User: The target is a LysR family transcriptional regulator from Gammaproteobacteria, possibly a single domain of it: MDIDALRSFLAFVETGSFTRAAKQINRTQSAFSAQMLKLEDELHVSLFEKEGRNLVLSEAGMSLRAHEEQLVSLHNQAVKQVKLYENKRHLRLGSPEDYND

The starting design is a 76-residue minibinder: VSEASERGLYRYRLRAIAPNGEPVTLYRRSEAMADVIAEIFRDAGYEVEIEPVEDDEEDYAAESAKAIEVLDELAQ

The two are predicted to dock like this:
């Protein structure tokens, strides 16, 4: 799963604007928009709707928002946990089912 | 929810013509993303039209692939 695309989506949720979301994550607006377009294609849904002149989340977009917060939280937790093993536990390589990022 | 909306079919065709005259075509299910992409193409010098289209089962993803490649290049 492309966690970077999901993080970018959350940036839009926080800012309400593709221009501001792109700036928040240090990407051009065109890079951000292409990423959202690819996310929609991957999911086979529209994530955004127009409300007048404003861009808002569709029903599918609202569902993704709810799940994405959990995914980003789990990802950040995983990175934090793995970093606790910096040099201290690297020497004890575990079973293949555990991967370090 | 209307029957057309429930199927998730593409409903908007964006046609963007590069300054050199080469066209690209992109299909979206909603006007929202079509408008966003149109603004990006226009900022890059493309001439852009969006029109609603009748749903069909043509491979809109394949026709949109070139436009997506151009967007990726513009993002560079």
């Amino acid at each position: 799963m492309d966690i970077d695309a999901l993080r970018s989506f959350l940036a839009f949720v926080e800012t309400g604007s593709f221009t501001r979301a792109a700036k928040q994550i240090n990407r051009t607006q065109s890079a951000f928009s292409a990423q959202m377009l690819k996310l929609e294609d991957e999911l086979h849904v529209s994530l955004f709707e127009k409300e007048g002149r404003n861009l808002v989340l569709s029903e599918a977009g609202m569902s993704l928002r709810a799940h994405e917060e959990q995914l980003v939280s789990l990802h950040n937790q995983a990175v934090k946990q793995v970093k606790l093993y910096e040099n201290k536990r690297h020497l004890r390589l575990g079973s293949p089912e555990d991967y370090n990022d | 929810v209307s029957e057309a909306s429930e199927r998730g079919l593409y409903r908007y065709r964006l046609r963007a013509i590069a300054p050199n005259g080469e066209p690209v075509t992109l299909y979206r299910r909603s006007e929202a993303m079509a408008d966003v992409i149109a603004e990006i193409f226009r900022d890059a010098g493309y001439e852009v039209e969006i029109e609603p289209v009748e749903d069909d089962e043509e491979d809109y993803a394949a026709e949109s692939a070139k436009a997506i490649e151009v967007l990726d290049e513009l993002a560079q």

Where do they meet?

Advisor: Mostly on a helical face of the target that includes F18 and residues from S30 to D41, and along its strand from F48 to K50. The binder contributes its second strand, the following loop, and its second and third helices. All structures and outcomes here are computed predictions, and real binding may differ.

User: Take the starting sequence as the working design. What does A to M at position 32 do?

Advisor: A32, in the binder's second helix, rests against the target's F48 and E49. Predicted affinity is far lower with methionine, and the model finds no reliable placement for the mutant. The longer side chain probably cannot fit against the target's strand.

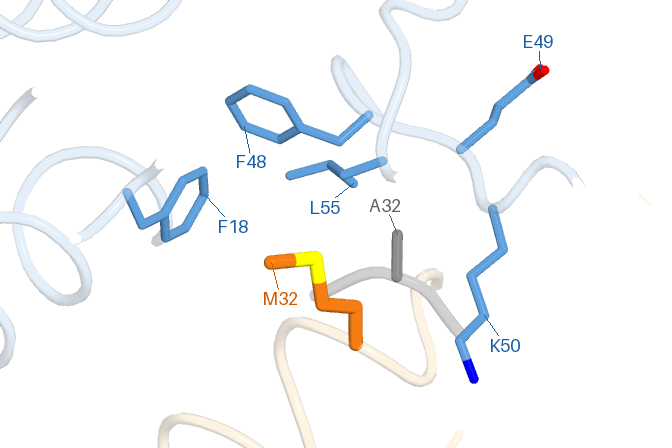
A to M at position 32 near the target's F48, E49 and K50, with the old side chain gray, the new one orange and target residues blue. Throughout, dashed lines are the polar contacts of just the one model drawn; only those that persist from model to model count as bonds in the text.

User: How about R to Y at position 28 with L to G at position 71?

Advisor: The binder's R28 forms salt bridges with the target's E40 and D41, lies against L37 and hydrogen bonds to its backbone. L71, in the third helix, touches the target's A34. The pair is predicted to be very harmful, leaving no dependable binding pose. Losing the charge could matter, as could putting glycine in a helix, but the effects cannot be separated.

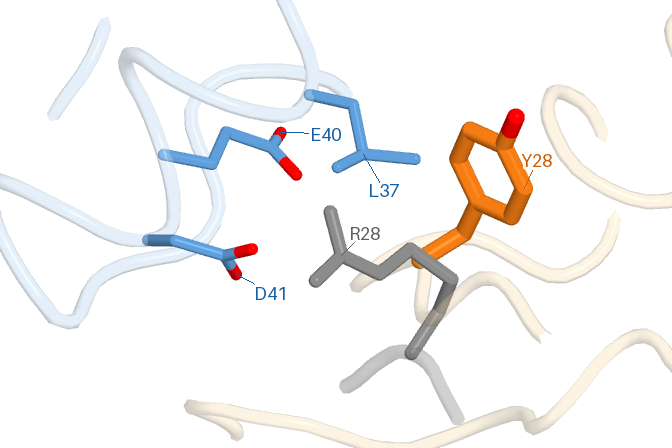
R to Y at position 28 near the target's L37, E40 and D41, with the mutant laid onto the earlier design's pose.

User: And L to Q at position 71 alone?

Advisor: This replaces the leucine on the target's A34 with a polar residue of similar size. The mutant is far inferior by the score, and its placement is uncertain. Leucine's compact, nonpolar shape likely suits this spot.

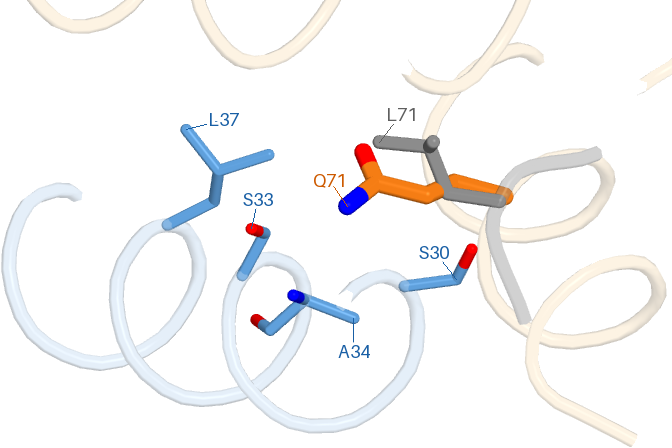
L to Q at position 71 beside the target's S30, S33, A34 and L37.

User: What happens with E to Q at position 31?

Advisor: The binder's E31 lies against the target's K50. Predicted affinity stays about the same. Glutamine keeps no consistent contact with the target, so that contact seems dispensable. The working design retains E31.

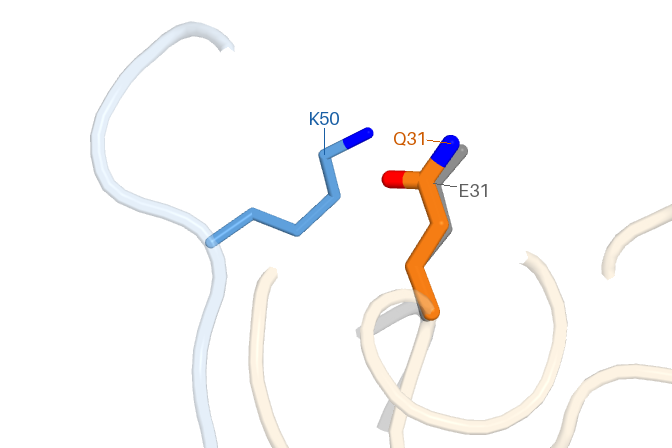
E to Q at position 31 near the target's K50.

User: What about A to T at position 75?

Advisor: A75, near the binder's end, touches the target's S30 and A31. The mutation is predicted to be harmless, though no improvement, and is not kept. Threonine holds those contacts and reaches the target's A34, suggesting a little spare room.

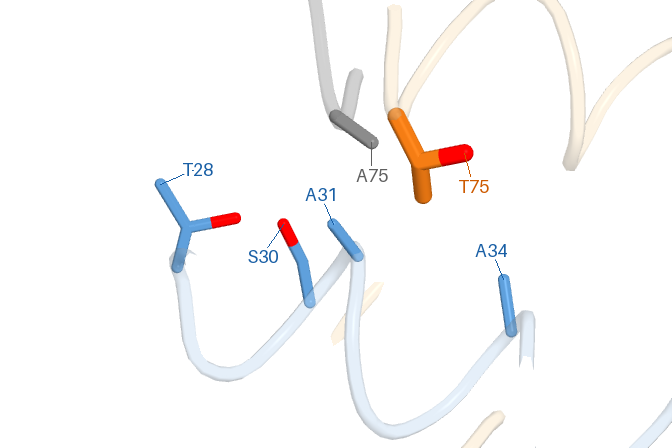
A to T at position 75 beside the target's S30, A31 and A34.

User: Suppose we combine L to F at position 26 and V to A at position 36.

Advisor: L26, on the binder's second strand, meets the target's L37, while V36, in the second helix, meets F18. The modelled interaction gets weaker. Both new residues keep the same partners. Phenylalanine may be too bulky or alanine too small, but neither can be singled out.

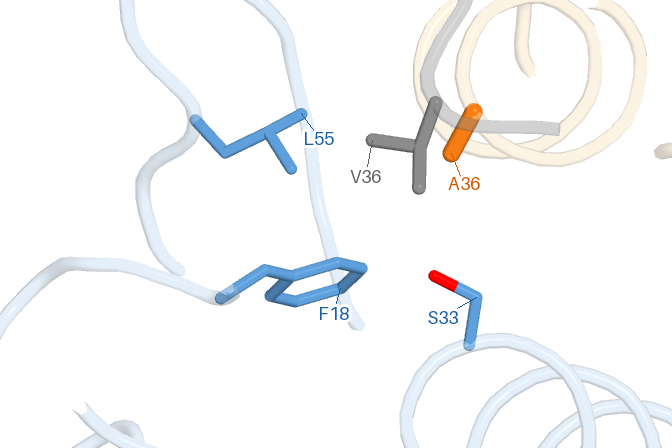
V to A at position 36 near the target's F18, S33 and L55.

User: What does L to E at position 9 do?

Advisor: L9 is in a binder loop with no regular target contact. The mutant is superior by the score and becomes the working design. Glutamate makes no regular contact either, so the interface does not explain the gain. A charged residue may simply suit this loop better.

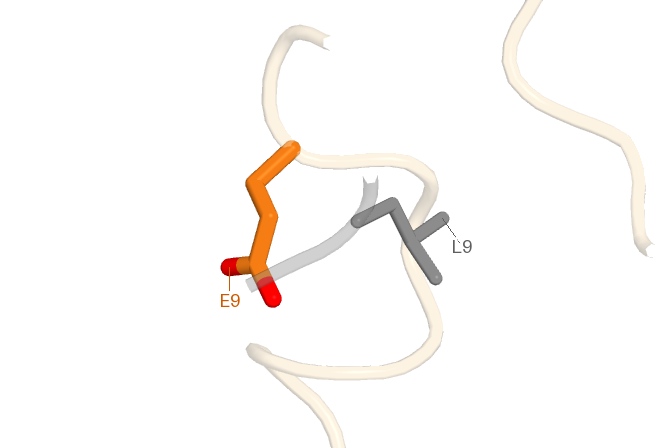
L to E at position 9, with the old binder laid onto the new pose and no target residue close enough to draw.

User: How does A to H at position 32 fare?

Advisor: This again replaces the alanine against the target's F48 and E49. The modelled interaction gets much weaker, with no trustworthy pose. Histidine and methionine differ chemically but are both much larger than alanine, which points to a lack of space.

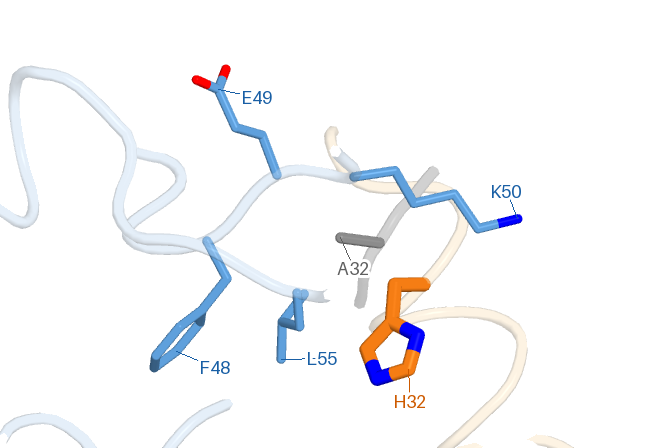
A to H at position 32 beside the target's F48, E49 and K50.

User: And E to D at position 31 with L to Y at position 71?

Advisor: In the working design, E31 only grazes the target's K50, and L71 rests on its A34. Predicted affinity is much lower. Aspartate still just brushes K50, while tyrosine spreads over the target's S30, S33 and A34. The binder's R29 and A75 gain hydrogen bonds, but its D72 loses a salt bridge to the target's K38. The ring may displace the third helix, though either mutation could contribute.

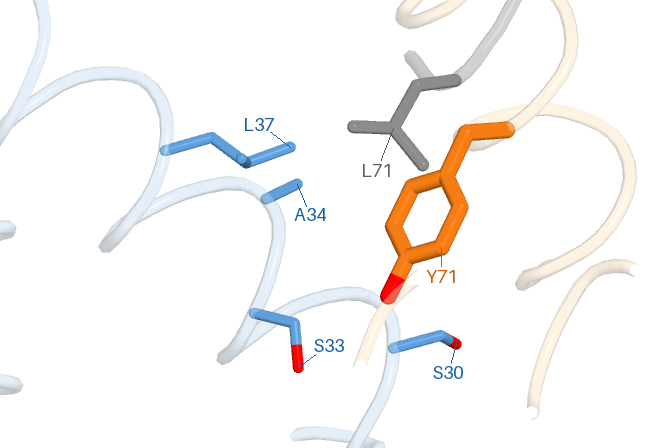
L to Y at position 71 among the target's S30, S33, A34 and L37.

User: What about R to E at position 28?

Advisor: The binder's R28 lies on the target's L37 and pairs with E40 and D41. Reversing its charge is predicted to be very harmful. The salt bridges vanish, and glutamate sits near the target's negative E40. Despite a few new contacts elsewhere, this acidic patch appears to need a positive partner.

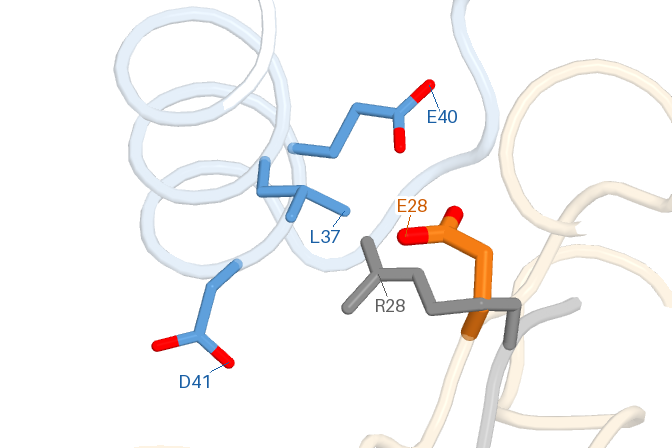
R to E at position 28 facing the target's L37, E40 and D41.

User: What follows from I to M at position 40?

Advisor: I40, in the binder's second helix, touches the target's S30. This mutant is inferior by the score. Methionine also reaches the target's S33, and the binder's R29 gains a salt bridge with D41, but L71 comes away from the target's A34. The longer chain may disturb the neighboring helix's fit.

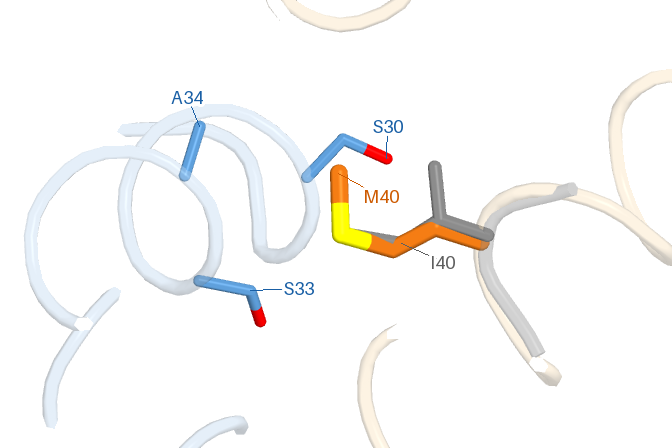
I to M at position 40 near the target's S30, S33 and A34.

User: And D to Y at position 72?

Advisor: The binder's D72 forms a salt bridge with the target's K38. The modelled interaction is essentially unchanged, so aspartate stays. Tyrosine trades the bridge for packing against the target's A31 and A34, with small rearrangements elsewhere. The new packing may offset the lost charge pair.

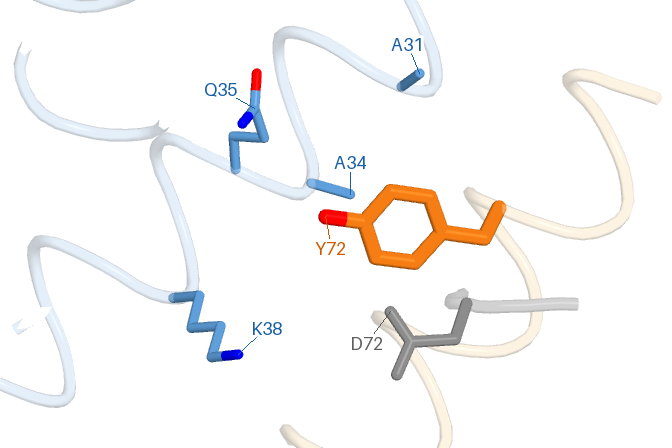
D to Y at position 72 near the target's A31, A34 and K38.

User: What does S to N at position 64 do?

Advisor: S64, in the binder's third helix, has no lasting target contact. Predicted affinity is higher, and N64 joins the working design. Asparagine only just reaches the target's D41. Elsewhere, the binder's I40 gains the target's Q29, I68 gains K38, and L71's backbone hydrogen bonds to the target's S30, while M33 and A75 lose some packing. A subtle reseating of the binder may matter more than asparagine's own contact.

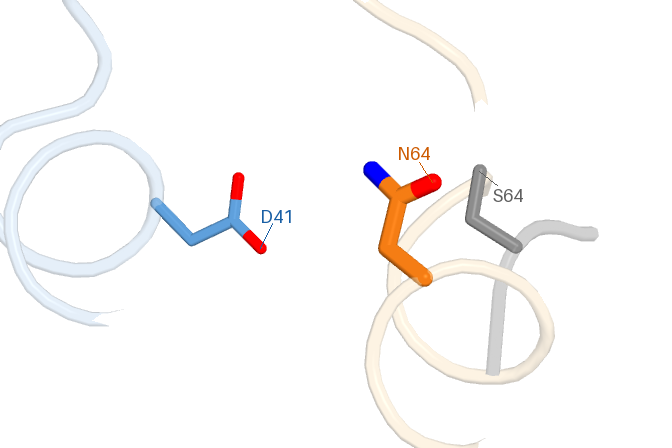
S to N at position 64 near the target's D41.

User: How about R to M at position 29?

Advisor: The binder's R29, in a loop, now only skims the target's S46. The modelled interaction gets weaker. Methionine settles on the target's L37, and neighboring R28 loses both that contact and its salt bridges with E40 and D41. The binder's N64 gains a hydrogen bond to D41, apparently too little to compensate.

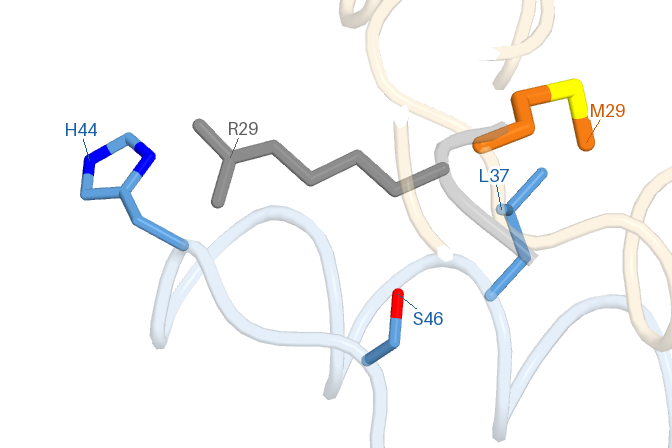
R to M at position 29 near the target's L37, H44 and S46.

User: What about Y to K at position 10?

Advisor: Y10 sits in a binder loop without consistent target contact. The score puts the mutant about level with the working design, which keeps tyrosine. Lysine does not engage the target either, which fits the neutral result.

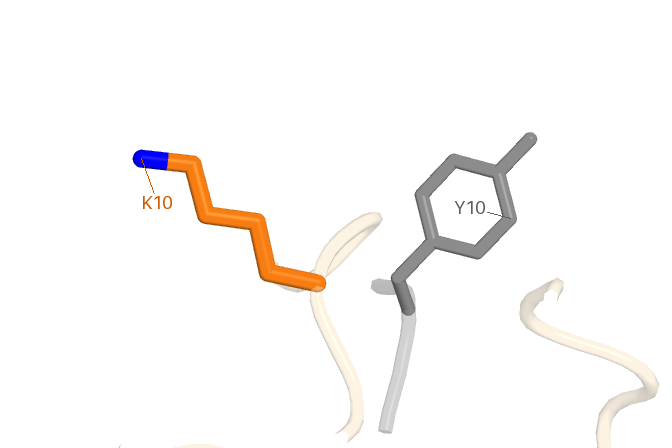
Y to K at position 10, with no target residue close enough to draw.

User: What if L to Y at position 71 comes alone?

Advisor: The binder's L71 touches the target's A34 and makes a backbone hydrogen bond to its S30. Tyrosine is predicted to be harmful. It hydrogen bonds to the target's S33 and lies against S33 and A34, but the S30 bond goes, as does the binder's L26 contact with L37. Although R28 and R29 gain contacts, the ring seems to fit less well than leucine.

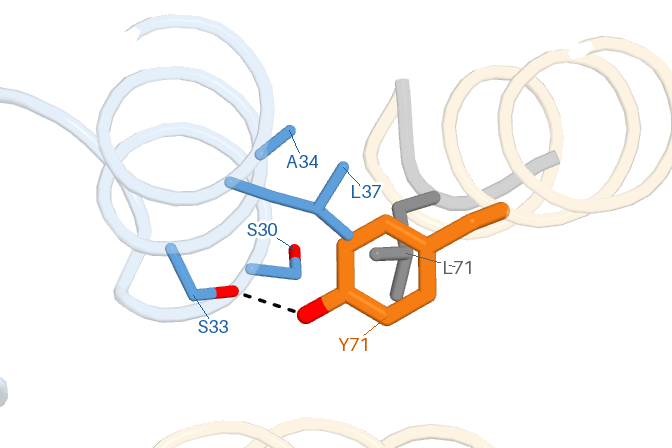
L to Y at position 71 beside the target's S30, S33, A34 and L37.

User: And I to V at position 50 with D to E at position 72?

Advisor: I50, on the binder's third strand, makes no regular target contact, while D72 pairs with the target's K38. The modelled interaction gets stronger, and both mutations enter the working design. Valine stays clear of the target, and glutamate keeps the salt bridge. Its longer reach may ease that pairing, or valine may help the fold, so neither earns the credit alone.

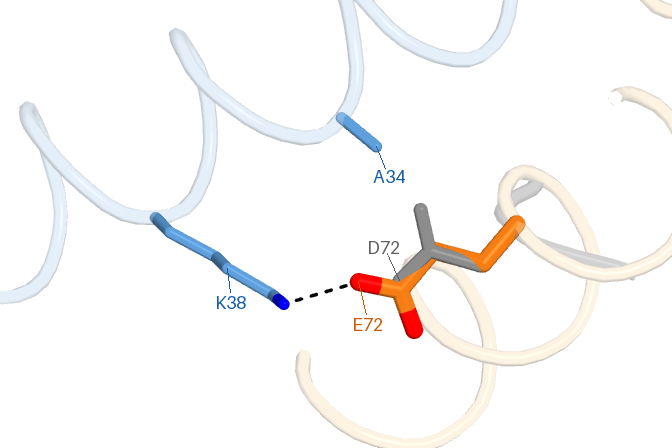
D to E at position 72 near the target's A34 and K38.

User: What happens with Y to R at position 60?

Advisor: Y60, in a binder loop, has no stable contact with the target. Predicted affinity hardly moves, and tyrosine remains. Arginine finds no target partner either, so this position seems to matter little to the interface.

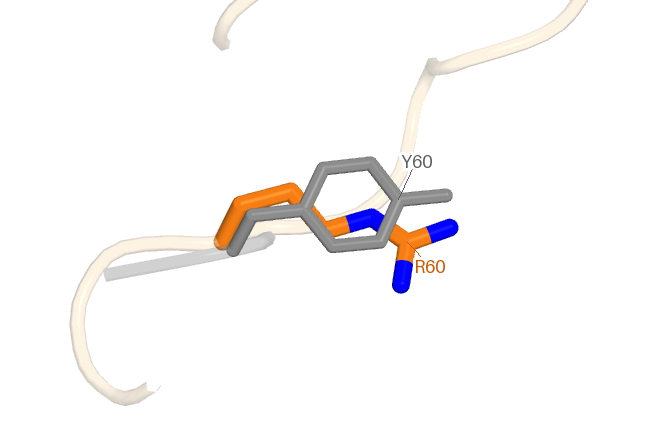
Y to R at position 60, with no target residue near enough to show.

User: And R to L at position 29?

Advisor: Here the binder's R29 rests against the target's H44 and V45. The mutant is inferior by the score and is not kept. Like methionine, leucine moves onto the target's L37, and R28 loses that contact and its salt bridges, despite gains elsewhere. A hydrophobic residue here seems to compete with R28 for its place.

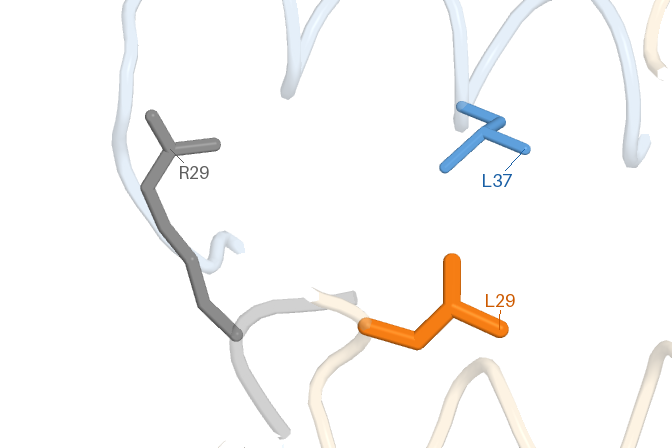
R to L at position 29 near the target's L37, with the old binder laid onto the new pose.

User: Which design is best overall?

Advisor: The one carrying L to E at position 9, I to V at position 50, S to N at position 64 and D to E at position 72. It is far superior to the start by the score, and its interface is predicted with confidence.

Its sequence is: VSEASERGEYRYRLRAIAPNGEPVTLYRRSEAMADVIAEIFRDAGYEVEVEPVEDDEEDYAAENAKAIEVLEELAQ

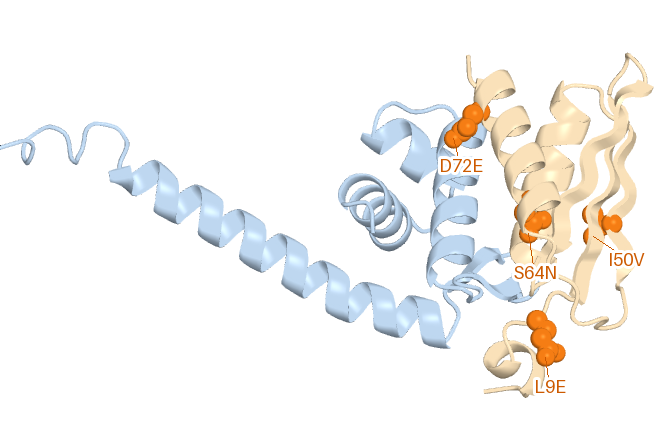
The whole final complex, with the target pale blue, the binder pale orange and side chains that differ from the start as orange spheres.

User: What does this target want from a binder?

Advisor: The predictions favor hydrophobic packing flanked by complementary charges. The binder's L26, M33, V36, I37 and I68 cover the patch around the target's F18, L37 and F48, though none is mutated alone here. The binder's S30 hydrogen bonds to the target's F48 backbone, and its D35 pairs with K50.

The clearest preferences are for a small residue at binder position 32, arginine at 28 facing the target's E40 and D41, and leucine at 71. Arginine at 29 and isoleucine at 40 are also favored over the alternatives tried. The best design has glutamate at 72 opposite the target's K38, although that salt bridge appears replaceable. Glutamate at 9 and asparagine at 64 are predicted to help with little direct contact.

The predictions argue against bulk at binder position 32, negative charge at 28, hydrophobic residues at 29, methionine at 40, and glutamine or tyrosine at 71. Added contacts do not ensure higher predicted affinity, especially when they displace existing ones.